# Nanobody variants against a TfoX C-terminal domain-containing protein

Target, TfoX C-terminal domain-containing protein: MGELSTLPNIGKTVEQQLNQVGIETIEQLTDIGSRGAWSRIKSIDHSACINRLYALEGAIEGIRWHNLSEEVKEELKDFYNTFK

Starting nanobody, numbered sequentially along the chain: ELQLVESGGGLVQAGGSLTVSCAASGFTFSTAIMGWSRQAPGKERELVAMINDGGYTNYADTVEGRFTISRDNAKNTLYLQMNSLKPEDTAMYYCVAAELIRRPGYSRDNVYWGQGTQVTVSG

A model of the two together, with the target as the first chain:
Amino acid sequence: MGELSTLPNIGKTVEQQLNQVGIETIEQLTDIGSRGAWSRIKSIDHSACINRLYALEGAIEGIRWHNLSEEVKEELKDFYNTFK
Amino acid sequence: ELQLVESGGGLVQAGGSLTVSCAASGFTFSTAIMGWSRQAPGKERELVAMINDGGYTNYADTVEGRFTISRDNAKNTLYLQMNSLKPEDTAMYYCVAAELIRRPGYSRDNVYWGQGTQVTVSG
Repeated sequence: MGELSTLPNIGKTVEQQLNQVGIETIEQLTDIGSRGAWSRIKSIDHSACINRLYALEGAIEGIRWHNLSEEVKEELKDFYNTFK
Repeated sequence: ELQLVESGGGLVQAGGSLTVSCAASGFTFSTAIMGWSRQAPGKERELVAMINDGGYTNYADTVEGRFTISRDNAKNTLYLQMNSLKPEDTAMYYCVAAELIRRPGYSRDNVYWGQGTQVTVSG
């Protein structure tokens, strides 16, 4: 398991997808952001859902995605509905 | 002031090709996620293509293989090349943009839409 799997919400499968799209480090994931990372994963996995987007944001914030604020979830949902 | 201005729409015969473009200003284009959404009469808007800041693309199943999205960051311009056009591609085509916020836990509602350009496919 690599560096990204040490973050909350990121298991082996998600880490492999992130690696496939050029994201291998926590710094890269943080710089690209949850929306950017999600959009890259979508290009190789058409089934990427809103929970994947929440998982990525929670990973960057260092928390379980269930603990994301309602404001953050609403902003991510607006993005998701635009680009899904 | 942020602006997304589409152009290049028009009337084209079935089987033909058309390029629409979107000129962007007022935000950092090179780090934005860009897309094309369309709305046909009586239908909901649907995303047809997306391109992110790293050049990764995604297409709706209905247009994959026929449409190509691209961006020119030096000109702040987004393109959609549409080939093998069908009457069902007739719609208003909108440029859409999302600015990226890179700070953890910070997010802004910054999805922006253009006014649209009409594409009509006859025959």

All structures and effects on binding are computed predictions that have not been tested experimentally.

## 1. What does N52Q/A97Y/S107K do to binding?

Result: Predicted affinity stays about level, so the starting nanobody remains the parent sequence, the best design so far and the basis for the next variant.

In CDR2, Asn52 hydrogen-bonds to target Ser39, whereas the longer Gln52 reaches the backbone of target Gly36. In CDR3, Lys107 gives up serine's hydrogen bond to target Arg35 and rests against target Glu71, while position 97 still only grazes target Phe83. Gains and losses may cancel.

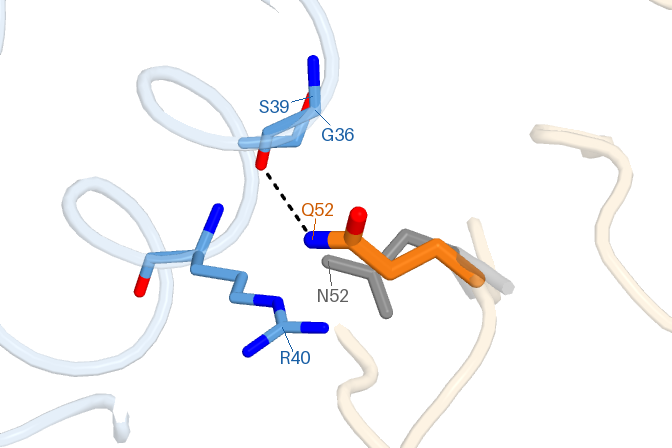
N52Q, with the old side chain in gray, the new one in orange, and target Gly36, Ser39 and Arg40 in blue. Throughout, dashed lines are the polar contacts of just the one model drawn; only those that persist from model to model count as bonds in the text.

## 2. How does N58R/D109E compare with the parent sequence?

Result: There is little change in predicted affinity, and neither mutation is kept.

Arg58 in CDR2 preserves asparagine's contact with target Lys42 and adds a hydrogen bond to the backbone of target Phe83. Neither acidic residue at CDR3 position 109 holds a steady contact. Binder Asp53 gains a salt bridge to target Arg40, but binder Met50 leaves target Ser39. Extra polar contacts need not bring a net gain.

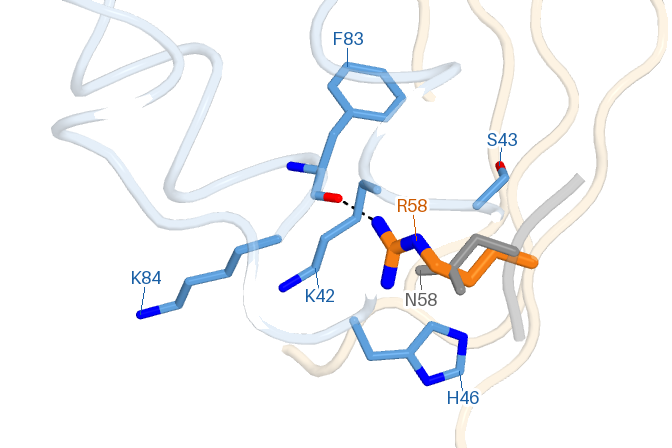
N58R with target Lys42, Ser43, His46, Phe83 and Lys84.

## 3. What is the effect of R102K/V111A?

Result: Predicted affinity holds roughly steady, and the parent sequence stands.

Both positions lie in CDR3. Arg102 rests on target Asp31 and hydrogen-bonds to its backbone, while Lys102 only skims target Thr30 and Asp31. The smaller Ala111 still reaches target Thr82, as valine does. The arginine's hydrogen bond seems dispensable in this combination.

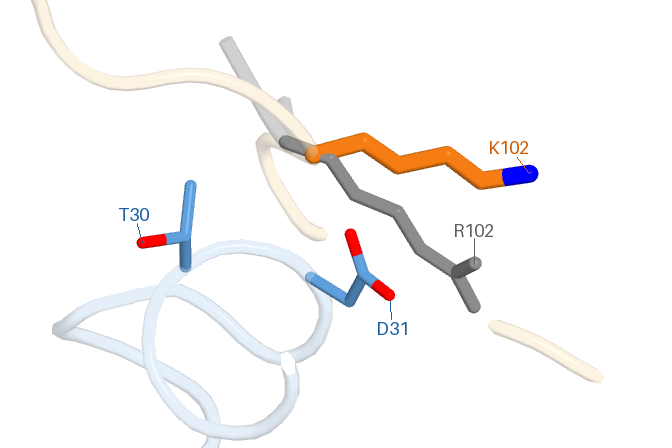
R102K with target Thr30 and Asp31.

## 4. How does G35W/R102N fare?

Result: Predicted affinity falls sharply, and the variant is dropped.

In the parent sequence, CDR1 Gly35 lies just within reach of target Phe83, and CDR3 Arg102 bonds to the backbone of target Asp31. The variant cannot be placed reliably on the target, so its contacts are unknown. Tryptophan may be too bulky for a site occupied by glycine, though the shorter Asn102 could also contribute.

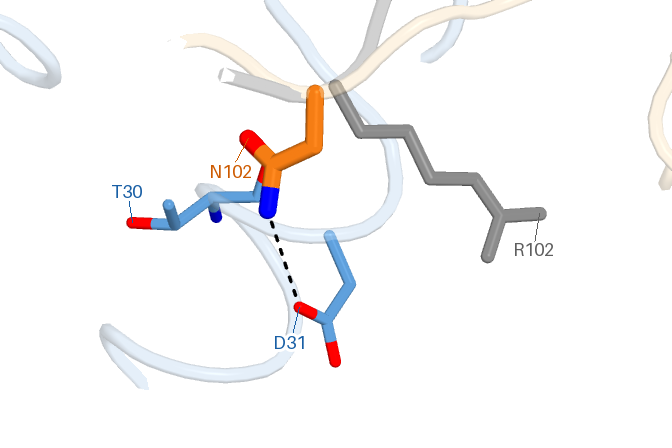
R102N with target Thr30 and Asp31.

## 5. What happens with R108K?

Result: The mutation leaves predicted affinity essentially unchanged and is not carried forward.

Arg108 in CDR3 brushes target Arg35 and Glu75, and lysine retains only the light touch on Glu75. Keeping the positive charge at such a peripheral position probably disturbs little.

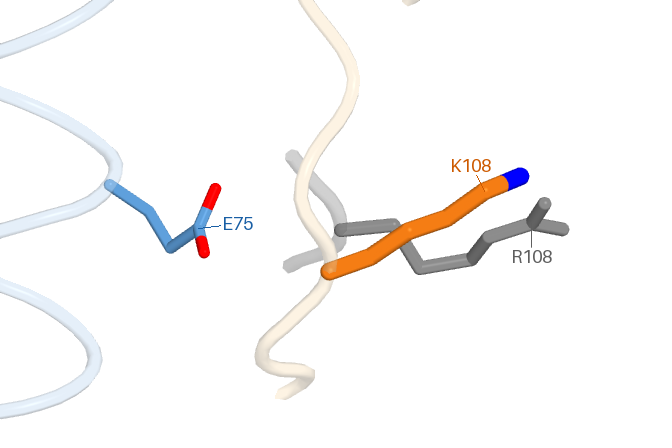
R108K with target Glu75.

## 6. What does G54R/D109G do to binding?

Result: Predicted affinity falls, so the parent sequence is retained.

Gly54 in CDR2 hardly meets target Arg40, but Arg54 lies against it, bringing like charges together. In CDR3, the backbone of Gly109 gains a hydrogen bond to target Arg35. Elsewhere, binder Ile33 shifts from target Arg35 to Ser39, and binder Tyr56 loses its bond to the backbone of target Val21. Charge repulsion is a plausible cause, although neither mutation is tested alone.

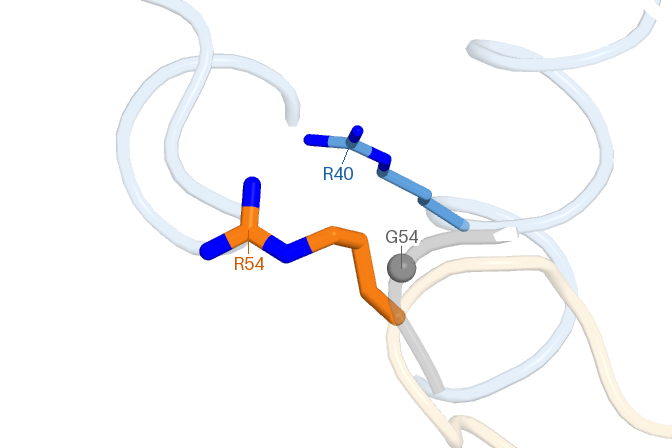
G54R with target Arg40.

## 7. What is the effect of M50L/Y56D/A98M?

Result: A large fall in predicted affinity rules this variant out.

In the parent sequence, CDR2 Met50 and CDR3 Ala98 both meet target Phe83, with the alanine also against target Phe79. CDR2 Tyr56 covers target Val21, Arg40 and Ser43. No dependable binding arrangement emerges for the variant. Met98 might crowd the phenylalanines, and Asp56 replaces a broad ring with a small charged group, but their effects cannot be separated from that of Leu50.

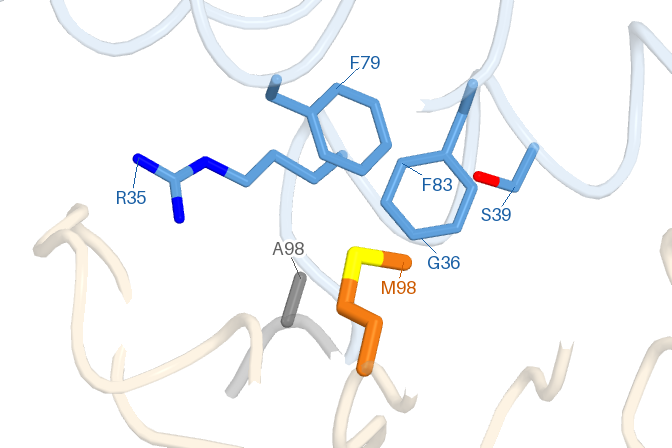
A98M with target Arg35, Gly36, Ser39, Phe79 and Phe83.

## 8. How does I33M/M50V/N52H fare?

Result: Predicted affinity falls, and all three mutations are set aside.

In CDR1, Met33 keeps isoleucine's contacts with target Phe79 and Phe83 but exchanges target Arg35 for Ser39. In CDR2, the shorter Val50 no longer reaches that serine, and His52 lies against target Ser39 and Arg40 without asparagine's hydrogen bond. Binder Tyr56 and Asn58 also lose contact with target Ser43 and Lys42, respectively, suggesting a poorer fit along CDR2.

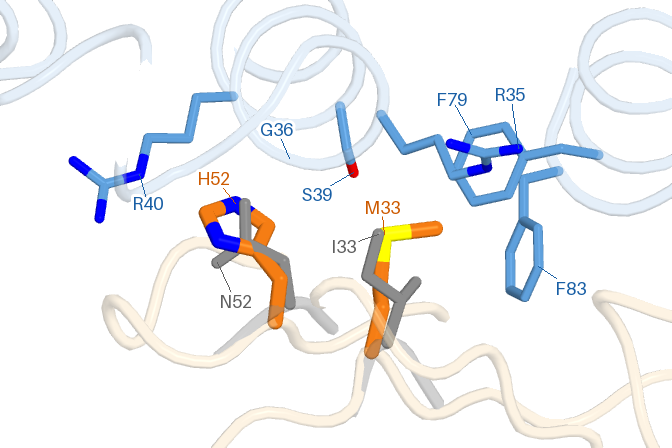
I33M and N52H with target Arg35, Gly36, Ser39, Arg40, Phe79 and Phe83.

## 9. What happens with I33W/R108S?

Result: Predicted affinity falls steeply, leaving the parent sequence in place.

Ile33 in CDR1 normally nestles among target Arg35, Phe79 and Phe83, whereas CDR3 Arg108 makes only glancing contact. The variant's position on the target is too uncertain to interpret. Crowding by the large tryptophan ring is a reasonable guess, though Ser108 may play a part.

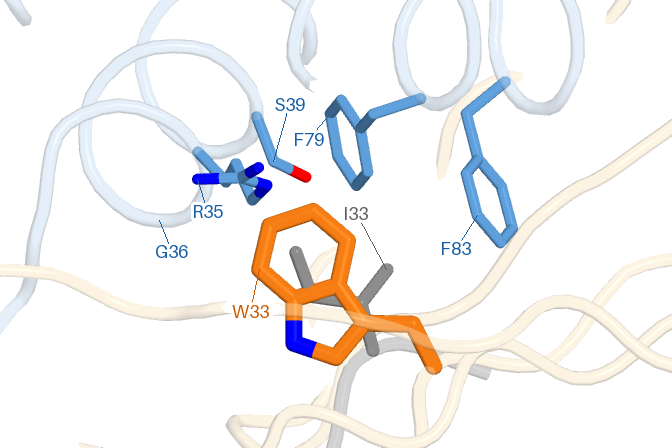
I33W with target Arg35, Gly36, Ser39, Phe79 and Phe83.

## 10. How does Y56Q/T57H compare with the parent sequence?

Result: The two have similar predicted affinity, and the parent sequence continues.

In CDR2, Gln56 keeps contact with target Ser43 but loses tyrosine's contacts with target Val21 and Arg40, including the backbone hydrogen bond. His57 loses threonine's faint touch on target Ser43. The backbone of binder Glu99 gains a hydrogen bond to target Arg35. Either this compensates, or the tyrosine matters less than its contacts suggest.

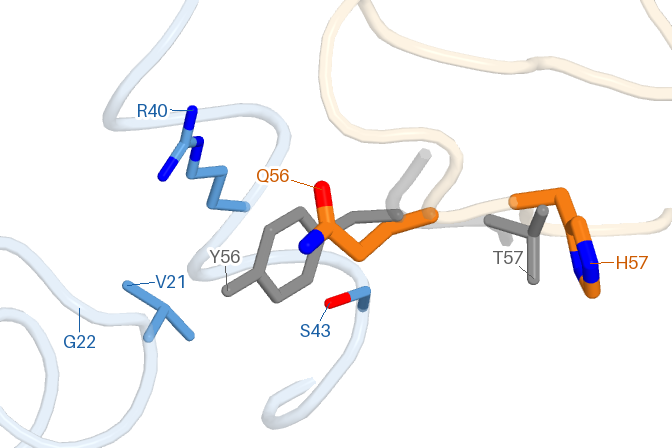
Y56Q/T57H with target Val21, Gly22, Arg40 and Ser43.

## 11. What does D109S do to binding?

Result: Predicted affinity rises, and this variant becomes the parent sequence.

Asp109 in CDR3 has no lasting target contact, while Ser109 sits against target Arg35 and hydrogen-bonds to it. As the only mutation, it takes the credit. Aspartate might seem the natural partner for arginine, but the small, neutral serine apparently suits the local geometry better.

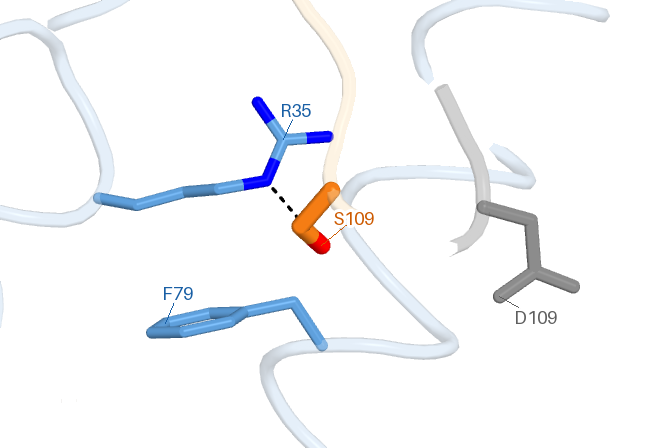
D109S with target Arg35 and Phe79, the old binder superimposed on the new pose.

## 12. What is the effect of I33Y/N52D/R108Y?

Result: Predicted affinity falls below that of the new parent sequence, which is kept.

Tyr33 in CDR1 retains target Phe79 and bonds to the backbone of target Gly36, but loses target Arg35 and Phe83. Asp52 in CDR2 trades the hydrogen bond to target Ser39 for a salt bridge with target Arg40. CDR3 Tyr108 lies against target Glu75, as arginine does in this parent. Binder Leu100 and Ser109 both release target Arg35, and these losses may outweigh the new bonds.

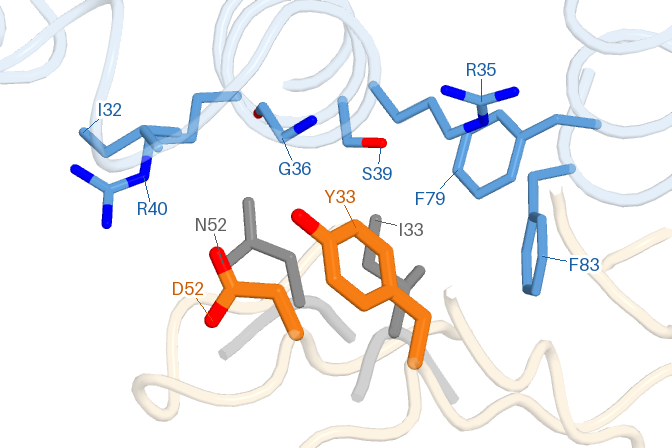
I33Y and N52D with target Ile32, Arg35, Gly36, Ser39, Arg40, Phe79 and Phe83.

## 13. How does S109Q fare?

Result: With glutamine, predicted affinity falls, so Ser109 stays.

This CDR3 mutation removes serine's hydrogen bond and close contact with target Arg35, leaving a marginal touch on target Glu75. Binder Arg102 also loses a hydrogen bond to the backbone of target Thr30. Glutamine can form hydrogen bonds too, but is probably too long for this one.

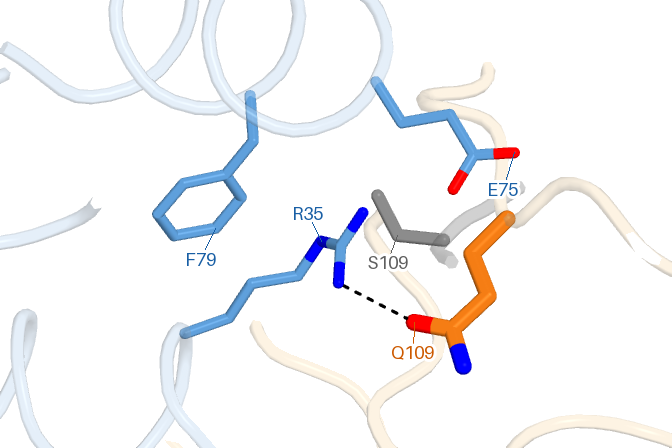
S109Q with target Arg35, Glu75 and Phe79.

## 14. What happens with R108N/S109E?

Result: Predicted affinity falls, and both CDR3 mutations are discarded.

Asn108 makes less contact with target Glu75 than arginine does. Glu109 scarcely reaches target Arg35 and loses serine's hydrogen bond, despite its complementary charge. Although Asn108 may contribute, the outcome agrees with aspartate and glutamine at position 109: fit seems to matter more than charge.

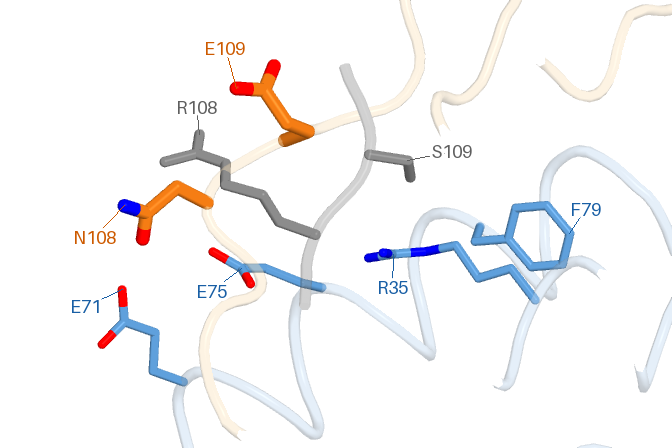
R108N/S109E with target Arg35, Glu71, Glu75 and Phe79.

## 15. What does I33P/Y59R do to binding?

Result: The pair brings a fall in predicted affinity and is not adopted.

Pro33 in CDR1 keeps target Phe79 but loses target Arg35 and Phe83. CDR2 position 59 only skirts target His46 with either residue. Binder Asn52 redirects its hydrogen bond to the backbone of target Ser39, and binder Asp53 gains a salt bridge to target Arg40. Proline may cover the hydrophobic surface poorly or constrain the loop, though its effect is not isolated.

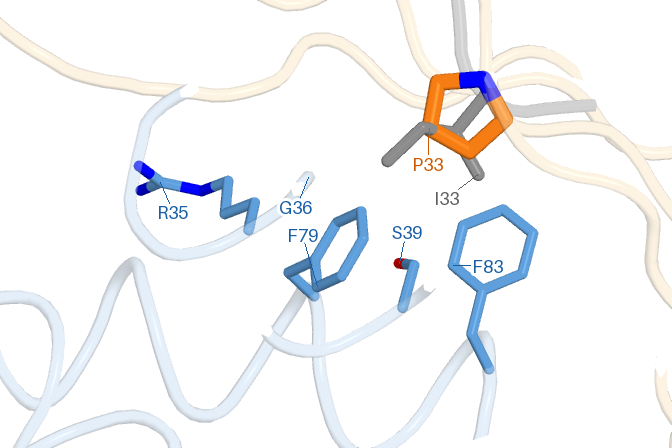
I33P with target Arg35, Gly36, Ser39, Phe79 and Phe83.

## 16. How does R108Y/V111I fare?

Result: Predicted affinity rises, and both CDR3 mutations join Ser109 in the parent sequence.

Arg108 rests against target Glu75, whereas Tyr108 only brushes target Arg35 and Glu75. Ile111 extends valine's light contact with target Thr82 to Phe83, and binder Arg102 gains a hydrogen bond to the backbone of target Asp31. These modest changes do not clearly explain the rise. Removing a positive charge near target Arg35 or adding hydrophobic bulk could help.

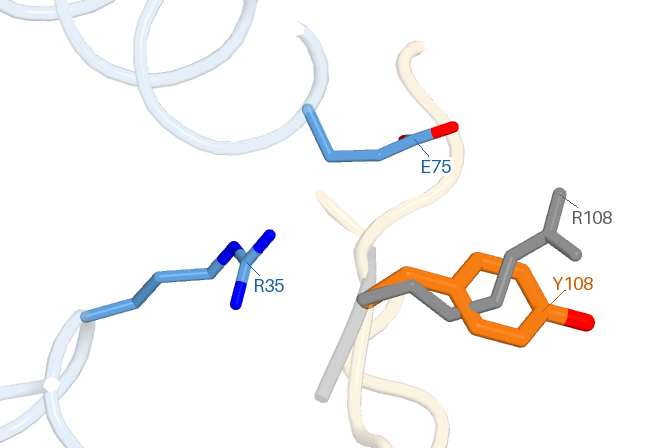
R108Y with target Arg35 and Glu75.

## 17. What is the effect of G35R/L100K/Y108R?

Result: Predicted affinity falls a long way, and the parent sequence is unchanged.

The nanobody docks differently. Its CDR1 position 35, formerly near target Phe83, now bonds to target Thr30 and the backbone of target Ile60. In CDR3, Lys100 replaces leucine's contact on target Arg35 with salt bridges to target Glu57 and Glu61, and Arg108 pairs with target Asp31. The added bulk and positive charge may be incompatible with the original site.

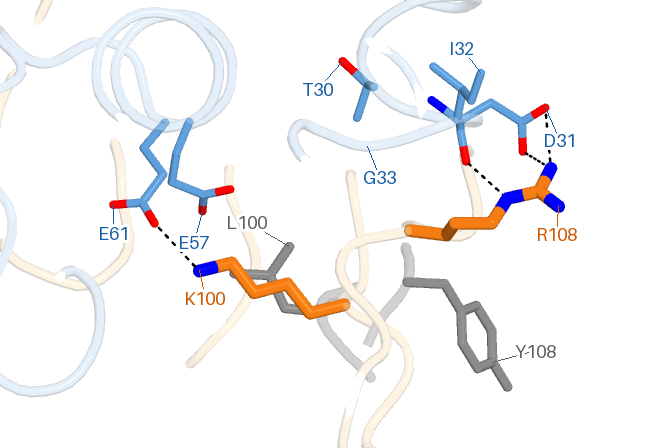
Y108R and L100K with target Thr30, Asp31, Ile32, Gly33, Glu57 and Glu61, the old binder superimposed on the new pose.

## 18. What happens with T31N/I33V/N58Y?

Result: Predicted affinity rises, and all three mutations are carried forward.

In CDR1, position 31 has no stable contact before or after, and the smaller Val33 keeps target Phe79 and Phe83 while releasing target Arg35. In CDR2, Tyr58 maintains contact with target Lys42 and lies against target His46, replacing asparagine's hydrogen bond there. Some contacts loosen, including that of binder Trp113 with target Thr82. Tyrosine's broad surface or valine's compact fit could explain the gain, but neither is tested alone.

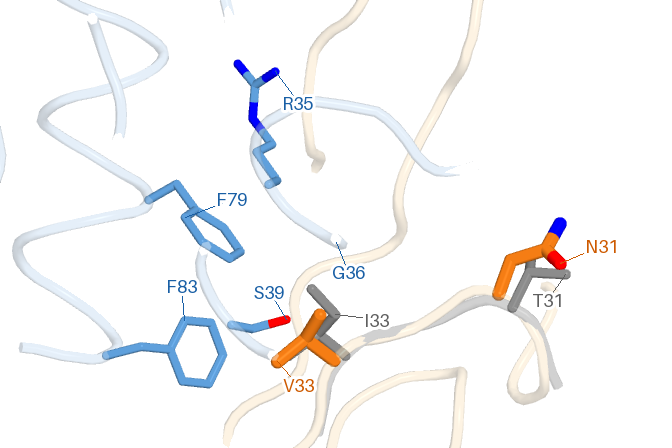
I33V and T31N with target Arg35, Gly36, Ser39, Phe79 and Phe83.

## The final design and what the predictions favor

Variant 18 is the best overall, with predicted affinity far above the start and a confidently modeled interface. It carries T31N/I33V/N58Y/R108Y/D109S/V111I.

Final sequence: ELQLVESGGGLVQAGGSLTVSCAASGFTFSNAVMGWSRQAPGKERELVAMINDGGYTYYADTVEGRFTISRDNAKNTLYLQMNSLKPEDTAMYYCVAAELIRRPGYSYSNIYWGQGTQVTVSG

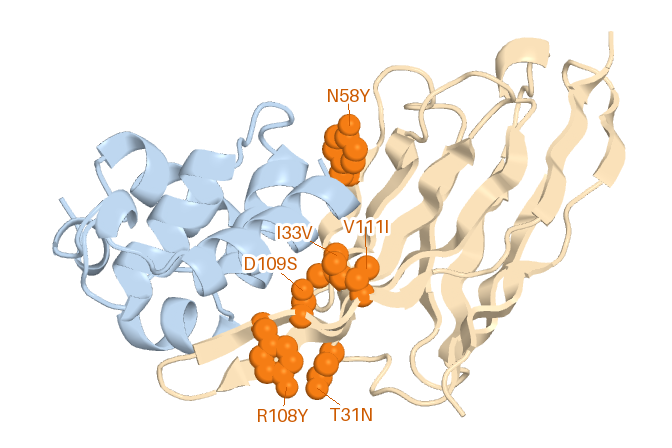
The final complex, with the target pale blue, the binder pale orange and side chains that differ from the start as orange spheres.

The predictions favor nonpolar side chains around target Phe79 and Phe83. Binder Val33 and Ala98 meet both rings, while Met50, Val96 and framework Leu47 help cover Phe83. Position 33 appears to suit compact, branched valine or isoleucine. Variants with methionine, tyrosine, tryptophan or proline there all lose predicted affinity, although each carries other mutations.

At target Arg35, the clearest preference is for serine at binder position 109, with binder Leu100 providing nonpolar contact. In CDR2, the favored design uses Asn52 to hydrogen-bond to target Gly36 and Ser39, and aromatic Tyr58 to cover target Lys42 and His46. Binder Tyr106 bonds to target Glu75. Binder Tyr56 and Arg102 bond to the target backbone but seem more replaceable, while Tyr108 and Ile111 are favored as a pair.

The combined variants argue against bulk at binder positions 35 and 98, and against positive charge at binder positions 54 and 100, which face target arginines. New salt bridges do not by themselves signal a gain: the predictions favor keeping the phenylalanines covered and placing polar groups where they fit.